# Substitutions in an antibody Fv against an HTH LytTR-type domain-containing protein

The target was an HTH LytTR-type domain-containing protein from an unclassified Lysinibacillus, possibly a single domain of it.

Target sequence: MQVARMELGKVVVYMVDGDWFEIKETLQELENLLGEQFVRISKSAIVNIDSIKTVKASFNGTMELYLENGYEEVISRTYRKQFKERLGVK

Starting Fv, with heavy (H:) and light (L:) chains each numbered sequentially: VH: QVQLVQSGSEVKKPGASVKVSCKASGYTFKVYGISWVRQAPGQGLEWMGWIHPIIEDPKYGNNLQGRVTVTTDTSTATAYMEVRSLTSDDTAVYYCARYVYQQGNYSLDVWGQGTLVTVSS VL: DVVMTQSPLSLPVTLGQPASISCRSSQSLVDDDGNTQLNWFQQRPGQSPRRLIYKVSNRASGVPDRFSGSGSGTTFTLKISRVEAEDVGIYYCMQSLEDAFTFGQGTKVEIK

All structures and binding effects described here were inferred by computation, and none was observed experimentally.

## H:Thr28 to Ala and H:Val31 to Met

Changing H:Thr28 to Ala and H:Val31 to Met, both in CDR-H1, had a positive predicted effect. H:Thr28 had hydrogen-bonded to target Gln37 and rested against Gln37 and Asp50, whereas alanine made no lasting contact. H:Val31 had touched only target Ile49, but the longer, flexible methionine also reached Glu36 and Gln37 in a target loop.

That broader packing may have outweighed the lost hydrogen bond, although neither substitution was tested alone. This mutant became the parent.

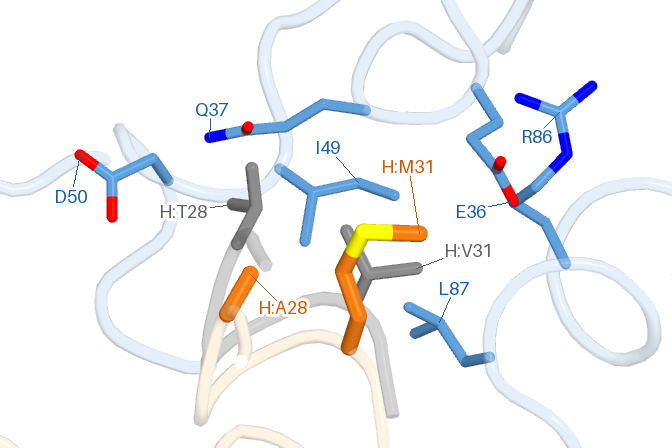
H:Val31 to Met and H:Thr28 to Ala near target Glu36, Gln37, Ile49 and Asp50, with old side chains in gray, new ones in orange and target residues in blue. Only one of the repeated predictions is pictured each time, with dashes for its possible hydrogen bonds; some don't hold up in repeat predictions, and the text doesn't count them.

## H:Lys30 to Gln and L:Ser96 to Trp

The mutant combining H:Lys30 to Gln with L:Ser96 to Trp ranked far lower than the parent and was dropped. In CDR-H1, H:Lys30 had hydrogen-bonded to the backbone of target Asp50 and Ile52, packed against Asp50 and formed a salt bridge with Glu68. In CDR-L3, the backbone of L:Ser96 had hydrogen-bonded to target Lys90.

The mutant could not be placed reliably on the target, so its contacts were unknown. Glutamine lacks the positive charge suited to that acidic patch, and tryptophan might have crowded the loop holding Lys90. Either or both could have been responsible.

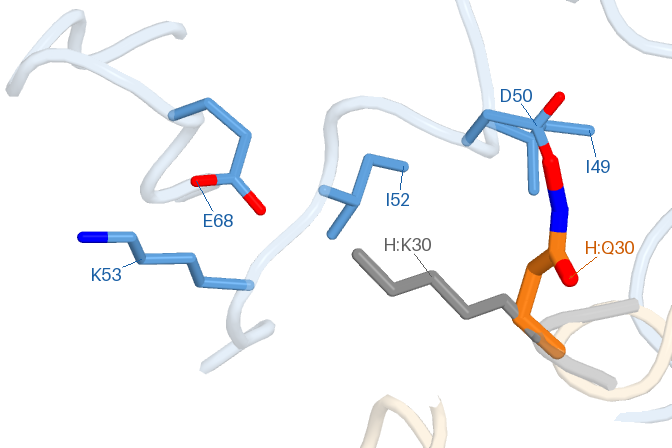
H:Lys30 to Gln beside target Asp50, Ile52 and Glu68.

## H:Val100 to Ile and H:Tyr101 to Phe

Two CDR-H3 substitutions, H:Val100 to Ile and H:Tyr101 to Phe, together had a neutral predicted effect. Neither residue at H:100 held a contact with the target. Phenylalanine lay against target Glu85 and Gly88 just as tyrosine had in the parent, suggesting that the ring could do this job without its hydroxyl. The parent was kept.

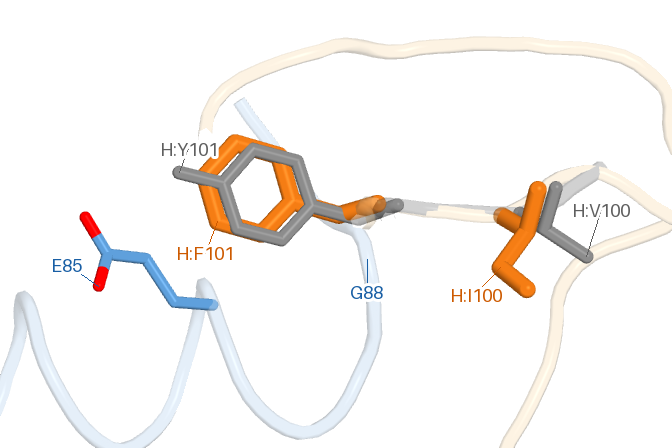
H:Tyr101 to Phe and H:Val100 to Ile, with target Glu85 and Gly88.

## H:Ala28 to Asn and H:Ile55 to Val

With H:Ala28 changed to Asn and H:Ile55 to Val, the design ranked higher. Asparagine gave the previously idle CDR-H1 position a hydrogen bond to target Asp50, a natural pairing of a neutral donor with a carboxylate. In CDR-H2, H:Ile55 had packed against target Val55 and Leu87, while the shorter valine only grazed those residues and Val89.

The new hydrogen bond was the more visible explanation, but the trimmed side chain might also have helped the loop settle. Both substitutions were carried forward.

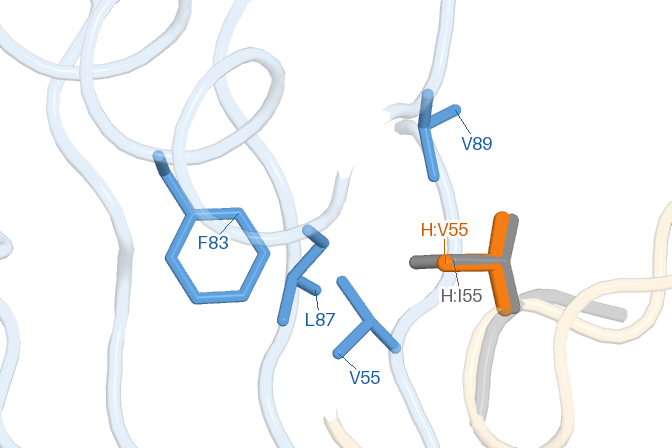
H:Ile55 to Val among target Val55, Phe83, Leu87 and Val89.

## H:Asn28 to Asp and H:Ile54 to Phe

Pairing H:Asn28 to Asp with H:Ile54 to Phe had a strongly negative predicted effect. In the parent, H:Asn28 bonded to target Asp50, and H:Ile54 in CDR-H2 packed against target Ile52, Lys53 and Leu87. The H:Ile54 backbone also hydrogen-bonded to Thr54 and to the backbone of Val55, both in a target strand.

No trustworthy model of the complex emerged. Aspartate would have put a negative charge beside Asp50, and a phenyl ring might have pushed CDR-H2 off the strand, but these possibilities could not be separated. The mutant was discarded.

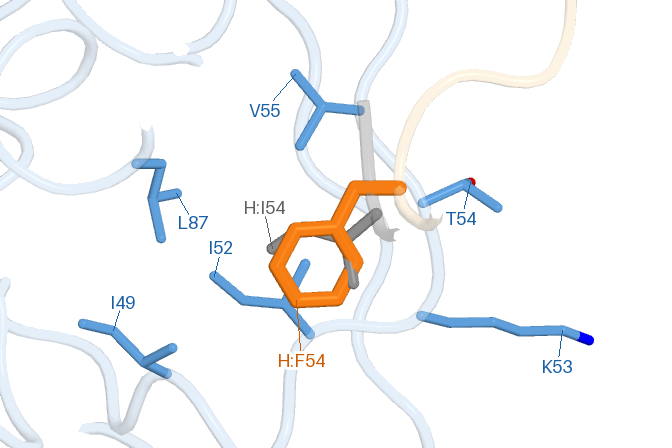
H:Ile54 to Phe near target Ile52, Lys53, Thr54, Val55 and Leu87.

## H:Asp57 to Pro

Replacing H:Asp57 with Pro in CDR-H2 raised the design's rank. Neither residue made a steady contact with the target, but the neighbors gained some. H:Val55 now packed against target Val55, and H:Glu56 hydrogen-bonded to target Thr54 and made a backbone-to-backbone bond with target Val55. Elsewhere, H:Tyr101 lost its contact with target Gly88.

Proline restricts backbone motion, so it plausibly held the loop in a shape that paired better with the target strand. This mutant became the new parent.

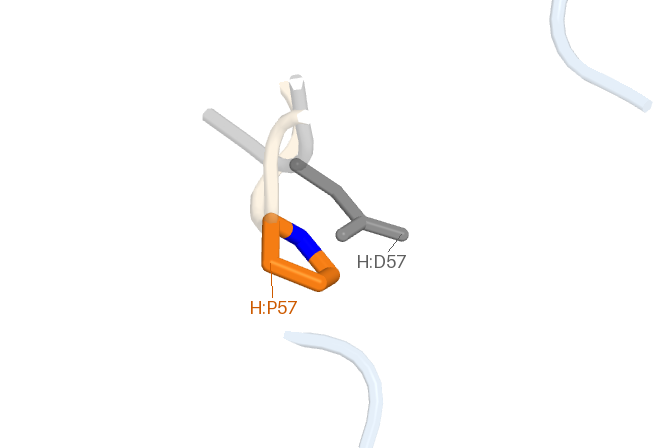
H:Asp57 to Pro, with no target residue near enough to be drawn.

## H:Ile54 to Val

Shortening H:Ile54 to Val left the rank essentially unchanged. Valine gave up the contact with target Leu87 but still packed against Ile52 and Lys53, and it kept both backbone hydrogen bonds to the strand. Reaching Leu87 from this position therefore seemed dispensable. The parent retained isoleucine.

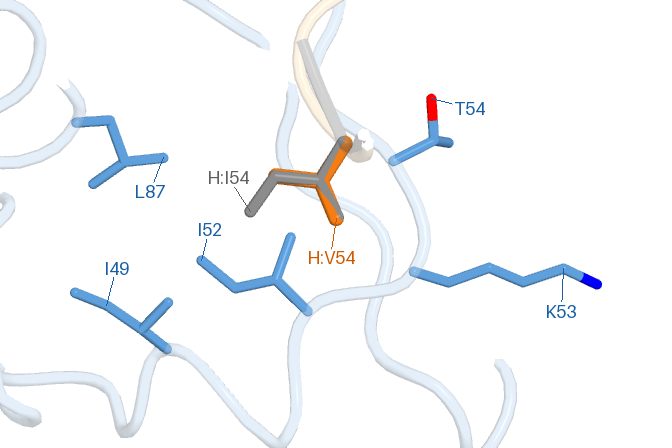
H:Ile54 to Val beside target Ile52, Lys53, Thr54 and Leu87.

## H:Met31 to Ala and H:Ile54 to Met

The predicted effect of H:Met31 to Ala together with H:Ile54 to Met was sharply negative. H:Ala31 lost the packing against target Glu36, Gln37 and Ile49 and merely brushed Leu87. H:Met54 kept the contact with target Ile52 and the backbone bond to Val55, but lost Lys53, Leu87 and the bond to Thr54.

The changes spread further. H:Lys30 lost its packing on target Asp50 and its salt bridge to Glu68, and H:Val55 came off target Val55. New contacts from H:Glu56 to target Ala57 and from H:Tyr106 to target Val89 evidently did not compensate. Altering both loops may have shifted how the heavy chain sat, though neither substitution could be singled out. The parent stayed in place.

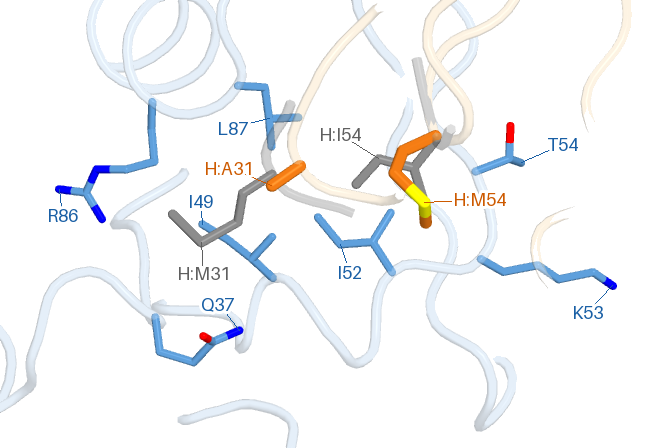
H:Ile54 to Met and H:Met31 to Ala, with target Gln37, Ile49, Ile52, Lys53, Thr54 and Leu87.

## H:Gln102 to Trp

H:Gln102 to Trp, in CDR-H3, ranked level with the parent and was not adopted. Neither side chain engaged the target, so the large ring added no steady packing. H:Glu56 gained a backbone bond to target Ala57 while H:Ile54 lost touch with target Lys53, an exchange with no evident net benefit.

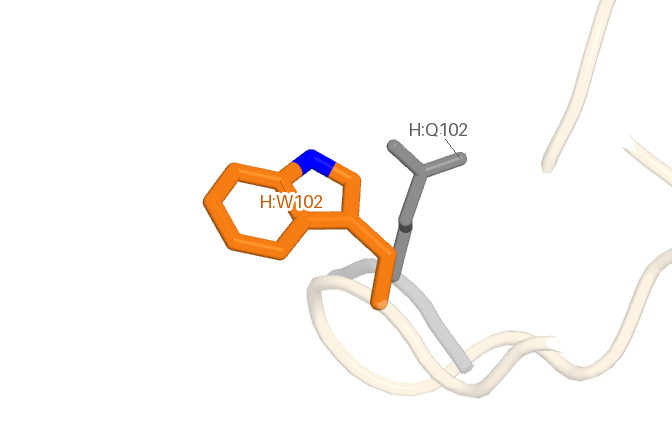
H:Gln102 to Trp, with no target residue within drawing range.

## H:Ile54 to Val and H:Gln102 to Trp

Combining H:Ile54 to Val with H:Gln102 to Trp was neutral in the predictions, as each had been alone. Valine again kept the strand bonds and its packing on target Ile52 and Lys53 while losing Leu87, and tryptophan again found no partner. H:Lys30 picked up a contact with target Ile49, but the parent was not replaced.

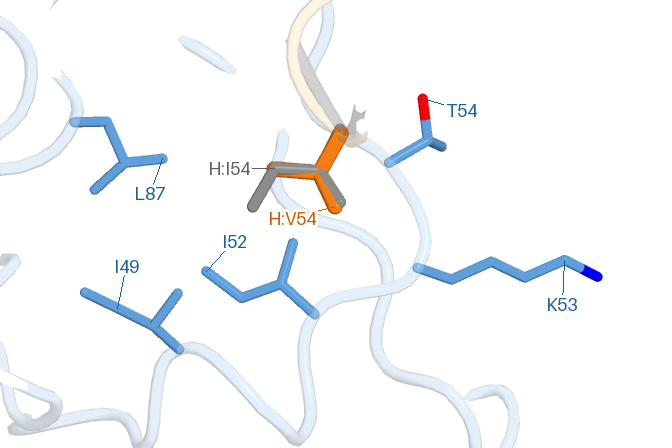
H:Ile54 to Val near target Ile49, Ile52, Lys53, Thr54 and Leu87.

## L:Gln37 to Leu

In CDR-L1, L:Gln37 to Leu made no appreciable difference to the rank. The position had no stable target contact before or after, so the added hydrophobicity apparently had nothing to act on. H:Glu56 again gained the bond to target Ala57, and H:Ile54 again lost target Lys53. Seeing this after two unrelated substitutions suggested variation between models. The parent was retained.

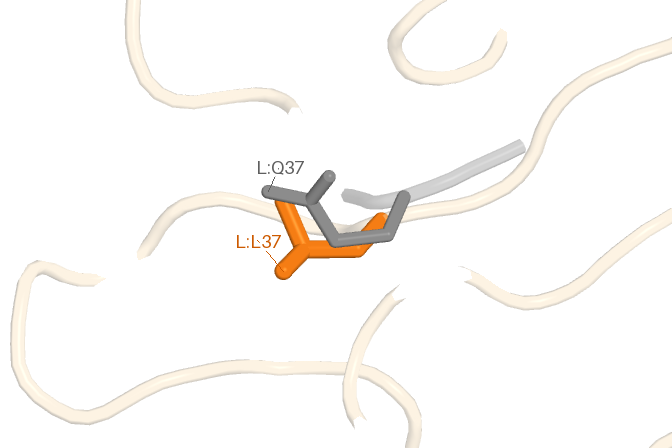
L:Gln37 to Leu, with no target residue close enough to appear.

## H:Ile54 to Ser

The H:Ile54 to Ser mutant ranked about the same as the parent. Serine lost all the packing on target Ile52, Lys53 and Leu87, as well as the bond to Thr54, keeping only the backbone bond to Val55. The salt bridge from H:Lys30 to target Glu68 and the packing of H:Val55 on target Val55 also disappeared. Meanwhile, H:Glu56 bonded to the backbone of target Ala57, and H:Tyr106 packed against target Gly88.

The contacts did not fully explain this tolerance. Backbone pairing may have mattered more here than the side chain, and the Glu68 salt bridge appeared not to be essential. Serine was not carried forward.

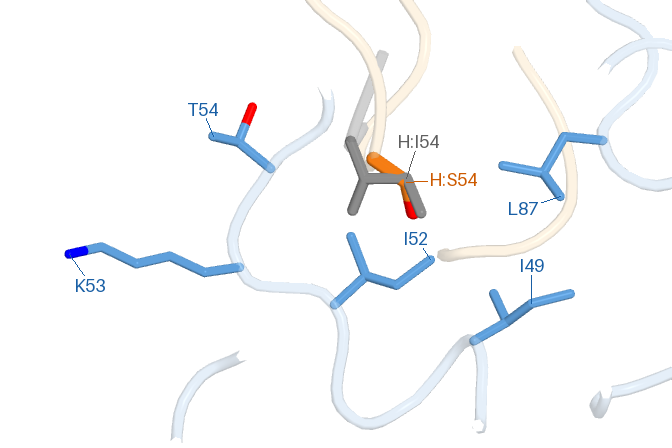
H:Ile54 to Ser beside target Ile52, Lys53, Thr54 and Leu87.

## H:Met31 to Thr

A neutral predicted effect followed from H:Met31 to Thr. Methionine's packing on target Glu36, Gln37 and Ile49 gave way to glancing contacts with Ile49, Arg86 and Leu87. That packing was apparently not required in this parent, which cautioned against crediting methionine alone for the first improvement. Methionine was kept.

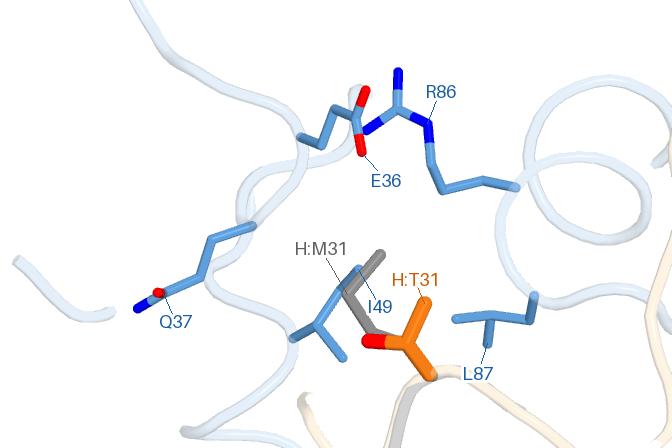
H:Met31 to Thr among target Glu36, Gln37, Ile49, Arg86 and Leu87.

## H:Asn28 to Ser

Exchanging H:Asn28 for Ser moved the design neither up nor down appreciably. The serine hydroxyl preserved the hydrogen bond to target Asp50, and H:Lys30 gained a contact with target Ile49. Either small neutral donor seemed to suit the site, and asparagine remained in the parent.

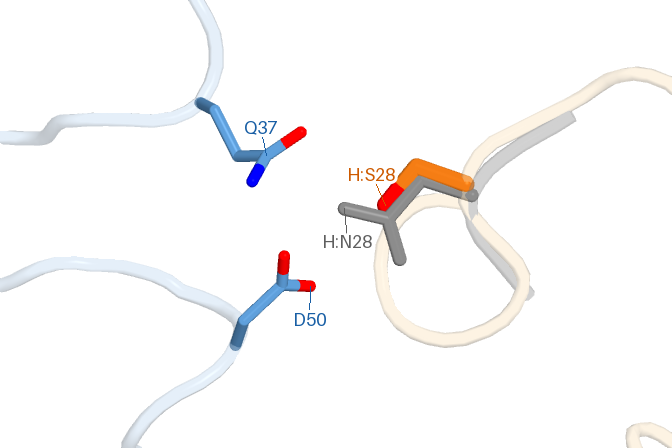
H:Asn28 to Ser near target Gln37 and Asp50.

## H:Lys59 to Tyr

For H:Lys59 to Tyr in CDR-H2, the predicted effect was negligible. Lysine had only skimmed target Lys90, and tyrosine made no persistent contact. Removing a positive charge near another might have been expected to help, but the two were probably too loosely associated for it to matter. The substitution was not kept.

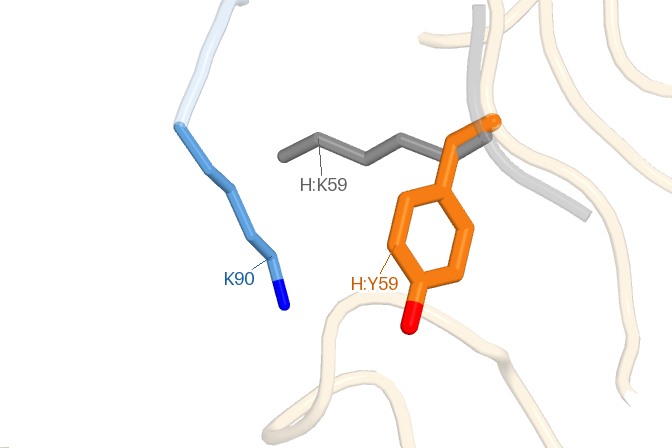
H:Lys59 to Tyr, with target Lys90.

## The best design

The best design was the H:Asp57 to Pro mutant, which also carried H:Thr28 to Asn (by way of Ala), H:Val31 to Met and H:Ile55 to Val. It ranked far higher than the starting Fv, and its interface was modelled with confidence.

Final sequence: VH: QVQLVQSGSEVKKPGASVKVSCKASGYNFKMYGISWVRQAPGQGLEWMGWIHPIVEPPKYGNNLQGRVTVTTDTSTATAYMEVRSLTSDDTAVYYCARYVYQQGNYSLDVWGQGTLVTVSS VL: DVVMTQSPLSLPVTLGQPASISCRSSQSLVDDDGNTQLNWFQQRPGQSPRRLIYKVSNRASGVPDRFSGSGSGTTFTLKISRVEAEDVGIYYCMQSLEDAFTFGQGTKVEIK

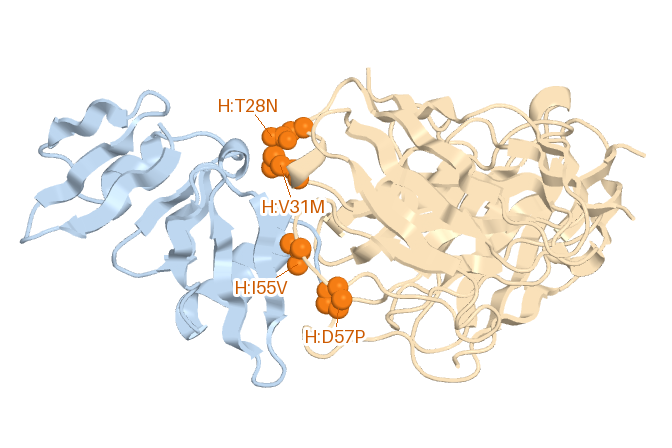
The whole final complex, with the target in pale blue, the binder in pale orange and side chains that differ from the start as orange spheres.

## What the predictions favored against this target

The predictions favored CDR-H2 pairing with the target strand at Thr54 and Val55, through H:Ile54 and H:Glu56. Proline at H:57, which appeared to support this pairing, was the only substitution shown to help on its own. H:54 accepted Ile, Val or Ser. H:Trp50, H:His52 and H:Val55 supplied aromatic and small hydrophobic side chains for the patch formed by target Val55, Leu87 and Val89.

Around target Asp50 and Glu68, the favored arrangement was a neutral donor, Asn or Ser, at H:28, with lysine at H:30. H:31 accepted Met or Thr. At the target's C-terminal end, an aromatic ring at H:101 lay against Glu85, and L:Asp33 formed a salt bridge with Lys81, though it also sat near the like-charged Glu85. Target Lys90 was held by H:Tyr106 and the backbone of L:Ser96, L:Leu97 and L:Glu98.

The predictions argued against three combinations: H:Gln30 with L:Trp96, H:Asp28 with H:Phe54, and H:Ala31 with H:Met54. Individual blame remained uncertain, but the cautious reading was to avoid removing positive charge or adding negative charge near target Asp50, and to avoid long or bulky side chains at H:54 and L:96. Larger or more hydrophobic residues at H:59, H:100, H:102 and L:37, which made little or no target contact, brought no predicted gain.